# Minibinder mutations against an mRNA interferase

The target was an mRNA interferase from candidate-phyla bacteria.

Target sequence: MKKGDICVIHLAAGIGHEQFGERPAILMSDSEAGVAMAIPLTTNREALRFHHTLAILPDKQNNLKQESVALIFHIRAVDKARILKIIGRVNKKYQEKIDKALREMLKL

Starting binder sequence: QRLVSSKLLREAVDFFRREEEKGPSGEYLELQRRFAALVYALFQGEKKTAREAAREFLEELRRQGREGTPVYRFAEAIAQ

In silico complex, binder last:
Amino acid sequence: MKKGDICVIHLAAGIGHEQFGERPAILMSDSEAGVAMAIPLTTNREALRFHHTLAILPDKQNNLKQESVALIFHIRAVDKARILKIIGRVNKKYQEKIDKALREMLKL
Amino acid sequence: QRLVSSKLLREAVDFFRREEEKGPSGEYLELQRRFAALVYALFQGEKKTAREAAREFLEELRRQGREGTPVYRFAEAIAQ
Repeated sequence: MKKGDICVIHLAAGIGHEQFGERPAILMSDSEAGVAMAIPLTTNREALRFHHTLAILPDKQNNLKQESVALIFHIRAVDKARILKIIGRVNKKYQEKIDKALREMLKL
Repeated sequence: QRLVSSKLLREAVDFFRREEEKGPSGEYLELQRRFAALVYALFQGEKKTAREAAREFLEELRRQGREGTPVYRFAEAIAQ
């Protein structure tokens, strides 16, 4: 598991049940101490109206079936046991945009 | 390189998982944002930033009466 991997992750219920269950997510860290930072993806384009979201277009490396939205404001530290499988990778350009948004949002 | 015990980090992550299962409140979401900031800074190797984030996180945890929790112990270990 590496920063930039797209995985399938099991999420517990949260605010809005649209993020419940098995969902794709982008890893924004390597696994350290059995923990990784993950950003869930949704196919609901209405999410783009919120701050700290990013459209991710399908490509050969990420293996997404359709345009997805990275919900950067929902970043979570998760036990790696919740990461069920790796399905692809986002490119460095997306990773850099996400890192910038994270630092702004988290006041880093 | 050992800003935090792996056990403390996993216990803090488990604390947030359990709280999410209960249906999180707005106060919980503030803790989750601060926890994410701390862990992200730590994993980027930004030790000074992580310590500052941990000190601010401890203030919020005290305000919410969360002394004695695994997440409090995690933040204490980093703030030193």

All structures and binding effects described here came from computation, not measurement.

1. The first design carried p.Gln32Arg + p.Ala36Leu, both in binder helix 2. Gln32 had rested against target Arg76, while Ala36 had only grazed target Met37, Ile75 and Leu106. With these mutations, the binder was predicted to grip better, and it replaced the starting sequence as the reference. Arg32 hydrogen-bonded to the backbone of target Ile75, Leu36 packed against target Met37, and binder Arg33 gained a backbone hydrogen bond to target Leu106. Longer reach and fuller nonpolar packing may both have helped.

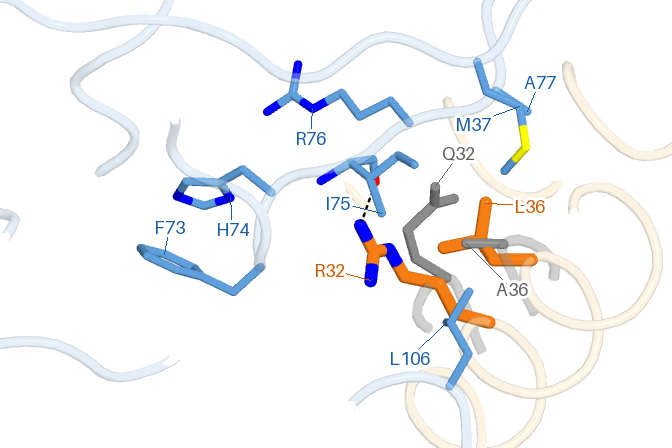
The p.Gln32Arg + p.Ala36Leu sites near target Met37, Ile75 and Arg76, with old side chains gray, new ones orange and target residues blue. These views use one predicted model apiece and draw its polar contacts as dashes; a bond that most other predictions lack is treated as absent in the text.

2. In helix 2, p.Phe43Tyr added a hydroxyl to a ring lying against target Ser29, Glu32 and Val35. Swapped into the reference, it left predicted binding about the same and was not kept. Tyr43 hydrogen-bonded to the backbone of target Val35, but binder Gln44 lost its bond to target Met28, perhaps cancelling the gain.

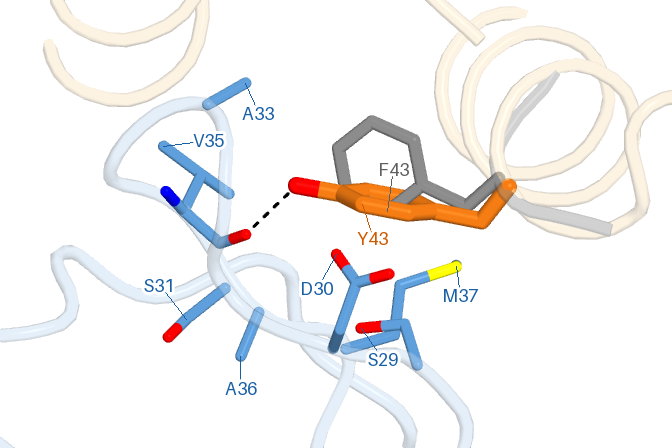
The p.Phe43Tyr site beside target Ser29, Asp30, Val35 and Met37.

3. The pair p.Leu9Tyr + p.Gln44Phe altered both contacting helices. Leu9, in helix 1, had touched target Val35, and Gln44 had hydrogen-bonded to target Lys3 and the Met28 backbone. This variant was predicted to bind far worse and was dropped. No reliable pose emerged. Phenylalanine cannot make glutamine's side-chain hydrogen bonds, although crowding by Tyr9 was also possible.

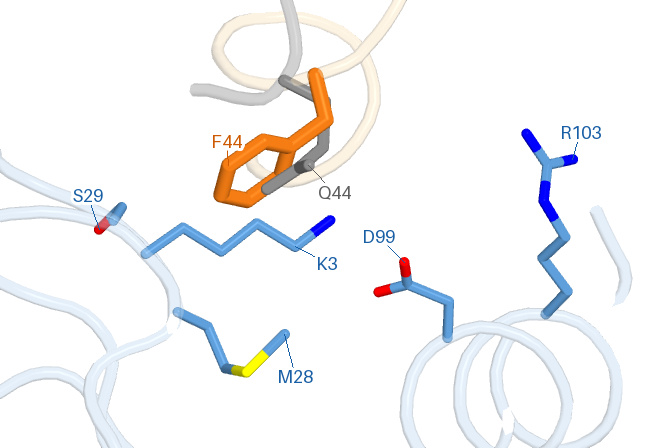
The p.Gln44Phe site near target Lys3 and Met28.

4. The mutation p.Gln1Glu changed the binder's N-terminal residue, which had no lasting target contact. Modelled binding was essentially preserved, and the reference stood. Glu1 also stayed clear of the target, so its charge presumably mattered little.

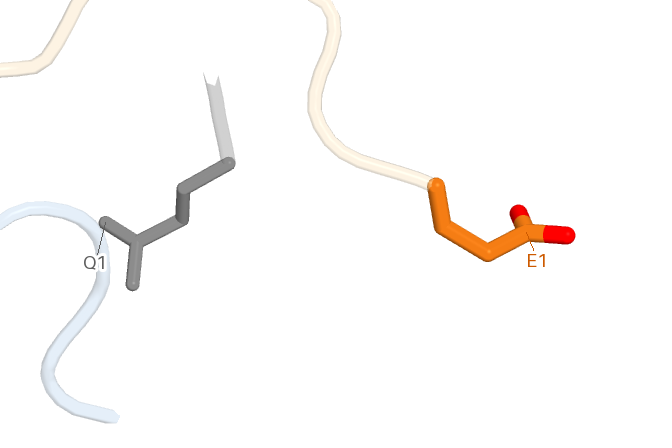
The p.Gln1Glu site, with the old binder overlaid on the new pose and no target residue close enough to draw.

5. This design combined p.Arg17Tyr + p.Tyr40Trp. Arg17, in helix 1, had lain near the similarly charged target Arg82. Tyr40, in helix 2, had nestled among target Met37, Leu102, Arg103, Leu106 and Leu108 and hydrogen-bonded to target Asp99. The pair reduced predicted binding and was set aside. Tyr17 met target Arg76, while Trp40 kept much of the packing but lacked the bond to Asp99, a plausible cost.

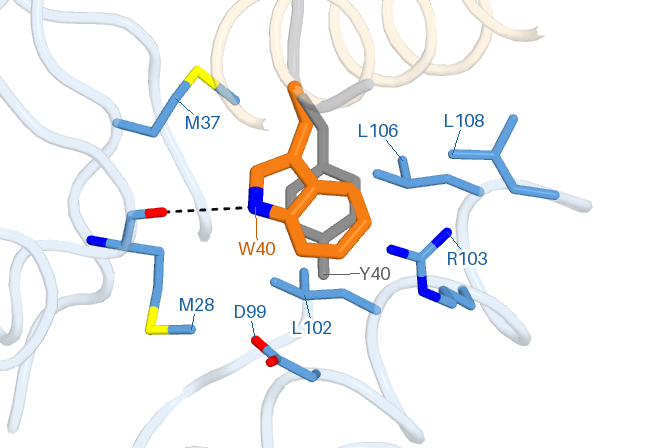
The p.Tyr40Trp site among target Met37, Asp99, Leu102 and Leu108.

6. The mutations p.Leu9Phe + p.Ala37Glu replaced binder residues that had touched target Val35 and Leu108, respectively. Engineered into the reference, they greatly loosened computed binding and were discarded. Phe9 contacted target Ala33 and Val35, Glu37 lay against target Leu106, and binder Arg33 lost its hold on that leucine. A carboxylate probably suited this nonpolar patch poorly, though Phe9 may have contributed.

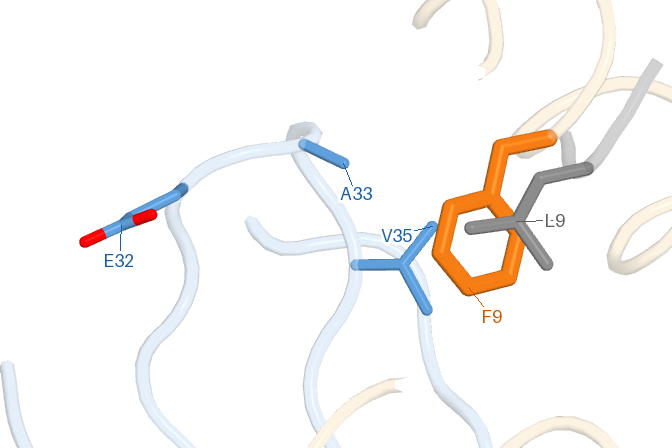
The p.Leu9Phe site near target Glu32, Ala33 and Val35.

7. In p.Leu9Phe + p.Phe43Asn, both original residues had packed against target Val35, and Phe43 also against target Ser29 and Glu32. With this pair, the binder was expected to grip worse, so the reference remained. Phe9 reached target Val35 and Ala77, but Asn43 retained only Ser29, and binder Val13 lost contact with Val35. Poorer coverage of that valine may explain the decline.

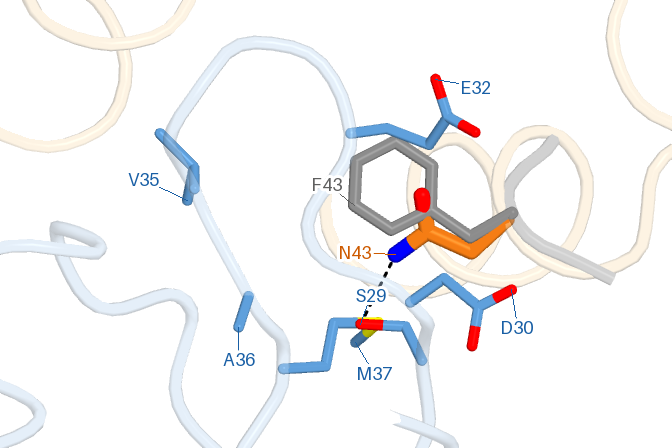
The p.Phe43Asn site beside target Ser29, Glu32 and Val35.

8. The design p.Glu20Leu + p.Phe35Pro changed Glu20 in helix 1, which had brushed target Arg76, and Phe35 in helix 2, which had brushed target Ala77. Introduced into the reference, the pair severely impaired predicted binding and was not retained. Neither new residue held a steady contact, and the pose shifted, parting binder Leu9 from target Val35. Proline, lacking a backbone NH, may have distorted helix 2, but its effect was not isolated.

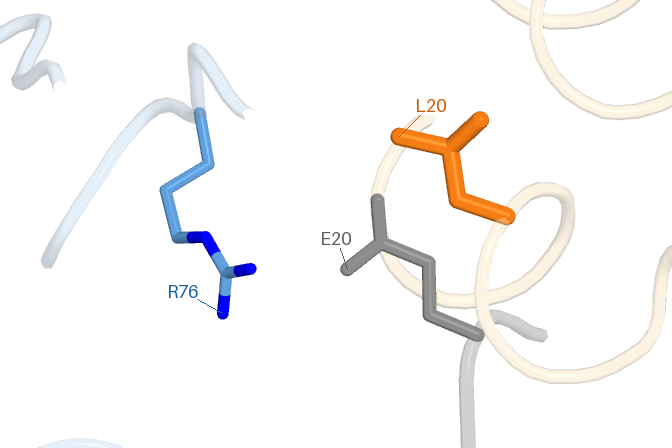
The p.Glu20Leu site near target Arg76.

9. Next came p.Val13Tyr + p.Gln44Ser. Val13, in helix 1, had sat on target strand residues Val35, Ala77 and Val78, while Gln44 had bonded to target Lys3 and Met28. The variant bound far worse in the model and was abandoned. Tyr13 kept the packing and added a backbone hydrogen bond to target Asp79, whereas Ser44 merely skimmed target Arg103. Serine was probably too short to replace glutamine, although tyrosine's bulk could also have hurt.

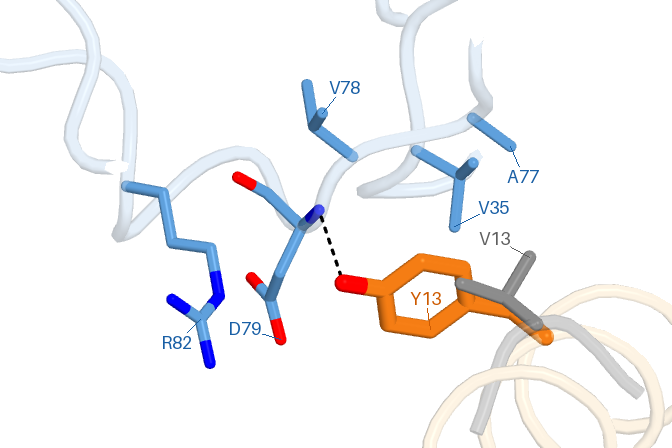
The p.Val13Tyr site against target Val35, Ala77, Val78 and Asp79.

10. The pair p.Phe15Tyr + p.Phe43Leu changed a helix 1 residue without steady target contact and the ring facing target Ser29, Glu32 and Val35. Predicted binding was enhanced, and this design became the reference. Tyr15 remained off the interface, and Leu43 kept Ser29 and Val35. Binder Leu36 gained target Leu106, while binder Tyr40 exchanged Leu106 for target Met28. A smaller, still nonpolar residue at 43 may have let helix 2 settle better, though Tyr15 could have acted indirectly.

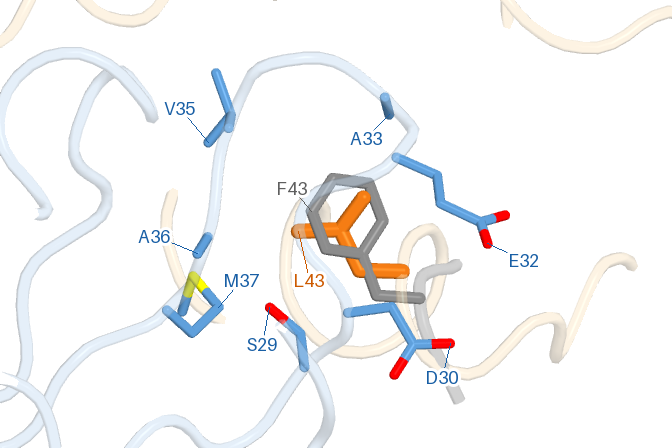
The p.Phe43Leu site beside target Ser29, Glu32 and Val35.

11. Both mutations in p.Arg33Glu + p.Gln44Tyr lay in helix 2. Arg33 had packed against target Leu106 and Lys107 and hydrogen-bonded to the Leu106 backbone; Gln44 had bonded to target Lys3 and Met28. Their computed effect was a large reduction in binding, and neither was kept. The complex could not be placed with confidence. Glutamate might have complemented Lys107, but it cannot donate arginine's hydrogen bond, and tyrosine may have fitted poorly at 44.

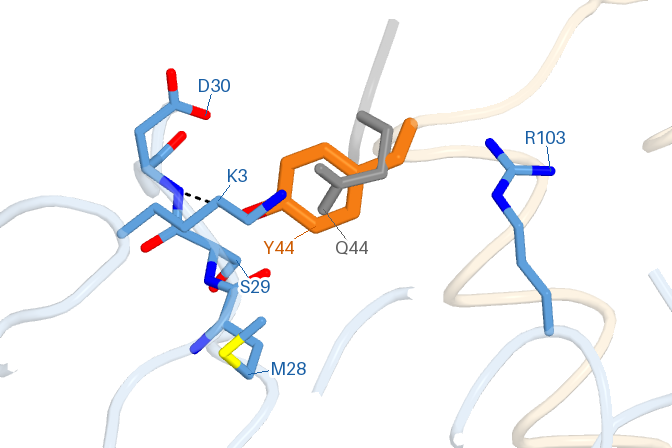
The p.Gln44Tyr site near target Lys3, Met28 and Ser29.

12. The mutation p.Val13Met lengthened a side chain then touching target Val35 and Ala77. Built into the reference, it roughly preserved predicted binding and was not adopted. Met13 also reached target Val78, while binder Leu36 lost target Leu106. The site apparently tolerated a flexible nonpolar chain without net benefit.

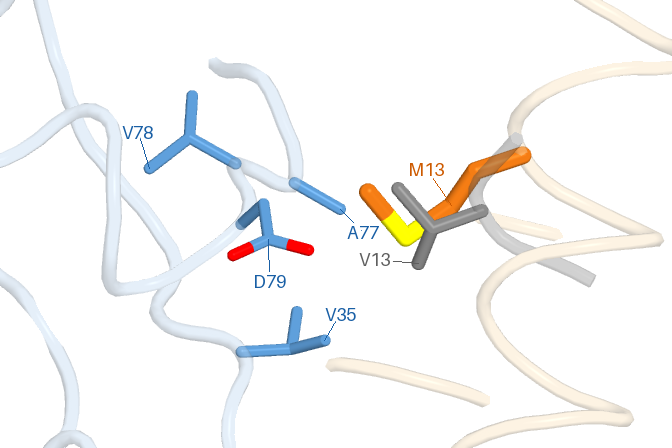
The p.Val13Met site against target Val35, Ala77 and Val78.

13. The design p.Arg33Trp + p.Tyr40Asp replaced the arginine bonded to target Leu106 and the tyrosine that packed against target Met28, Met37 and Leu102 and bonded to target Asp99. With both mutations, the binder's predicted grip was far worse, and the reference was unchanged. No dependable pose was found. Asp40 would have put a charge in a largely nonpolar pocket beside the acidic Asp99, and losing Arg33 may have compounded this.

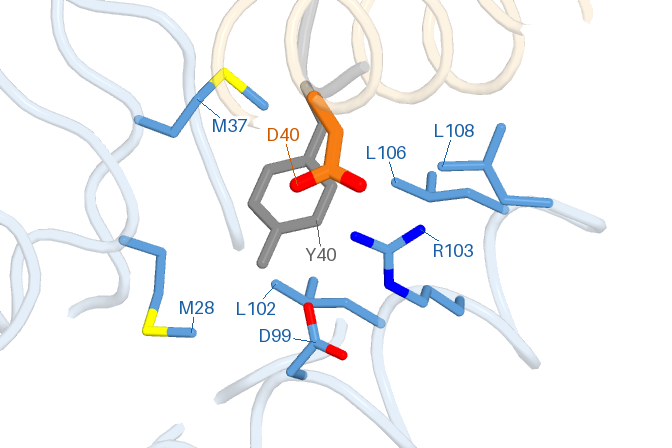
The p.Tyr40Asp variant overlaid on the earlier design's pose, near target Met28, Met37, Asp99 and Leu102.

14. The mutation p.Phe74Met lay in binder helix 4, where Phe74 had no persistent target contact. Swapped into the reference, it boosted predicted binding and was carried forward. Met74 made no steady contact either, yet binder Phe35, Leu36 and Leu43 gained packing against target Ala77, Arg76 and Ala36, respectively. Repacking within the binder may have adjusted helix 2, but no direct contact explained the gain.

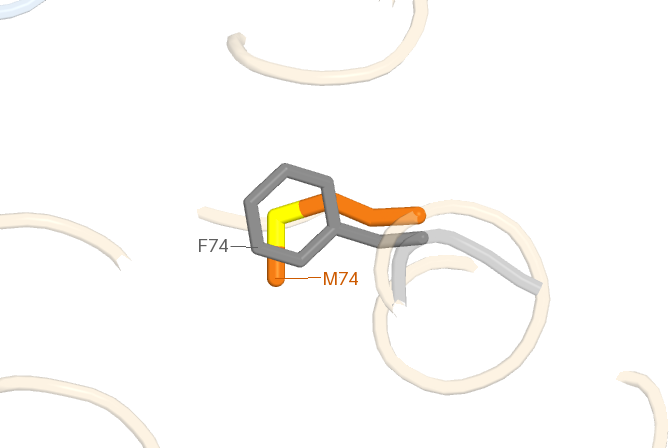
The p.Phe74Met site, with no target residue close enough to draw.

15. In helix 1, p.Arg17Ala removed a positive charge near target Arg82. The variant was predicted to bind about as well as the reference, which stayed. Ala17 had no stable target contact, suggesting that any repulsion relieved had been minor.

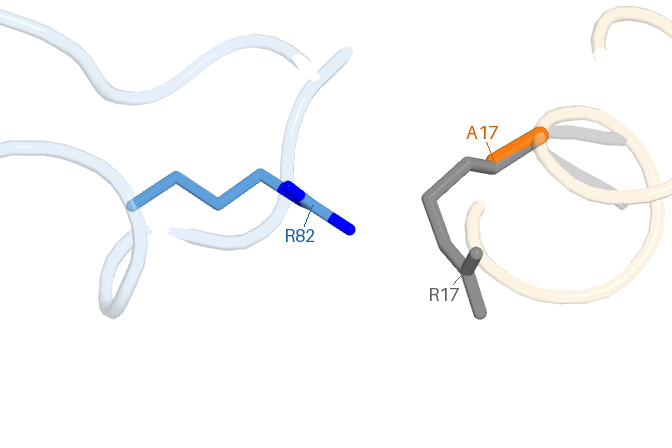
The p.Arg17Ala site near target Arg82.

16. The pair p.Arg2Leu + p.Leu36Glu changed Arg2, in the N-terminal loop against target Ala33, and Leu36, which had touched target Met37, Arg76 and Leu106. Modelled binding was diminished, and the pair was not kept. Leu2 still met Ala33. Glu36 kept Arg76 and hydrogen-bonded to the backbone of target Ala77 but gave up Met37 and Leu106, and binder Arg32 lost its backbone bonds to target Phe73 and Ile75. Those losses probably outweighed the new bond.

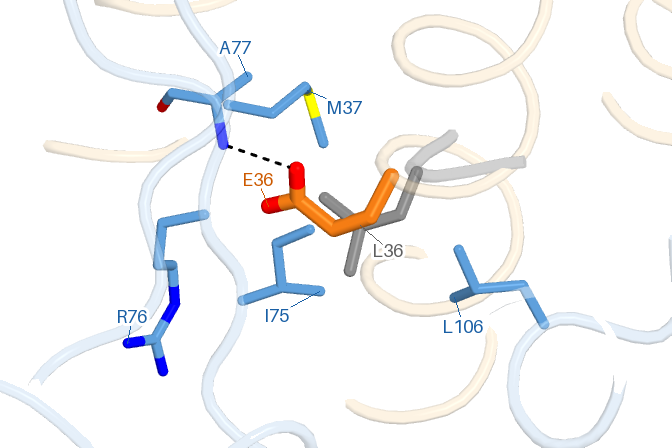
The p.Leu36Glu site among target Met37, Arg76, Ala77 and Leu106.

The best design overall was design 14, carrying p.Phe15Tyr + p.Gln32Arg + p.Ala36Leu + p.Phe43Leu + p.Phe74Met. It was predicted to bind far better than the starting binder, with a confidently modelled interface.

Final binder sequence: QRLVSSKLLREAVDYFRREEEKGPSGEYLELRRRFLALVYALLQGEKKTAREAAREFLEELRRQGREGTPVYRMAEAIAQ

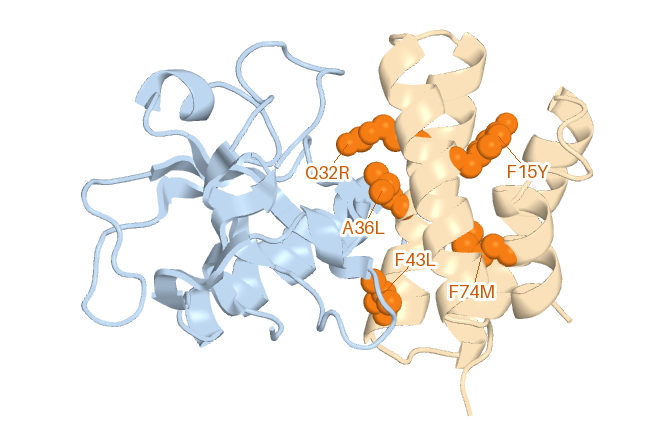
The final complex, with the target pale blue, the binder pale orange and side chains differing from the start as orange spheres.

The predictions favored nonpolar binder side chains over the target's strands and neighboring helix: leucine at 9 and valine or methionine at 13 against target Val35, and leucine at 36 and 43 around target Met37. Around this core they favored well-placed hydrogen bonds, from binder Arg32 to the backbone of target Phe73 and Ile75, Arg33 to that of target Leu106, Tyr40 to target Asp99, and Gln44 to target Lys3 and Met28. Binder positions 1 and 17 tolerated the single mutations tried, and methionine was preferred at 74, away from the interface.

The predictions disfavored designs with acidic residues at binder positions 33, 36, 37 or 40, aromatic rings at 9, proline at 35, asparagine at 43, tryptophan at 33 or 40, or any tested replacement of Gln44. These warnings all came from paired mutations, so individual blame remained an inference. An added hydrogen bond brought no predicted gain when existing bonds or packing were lost with it.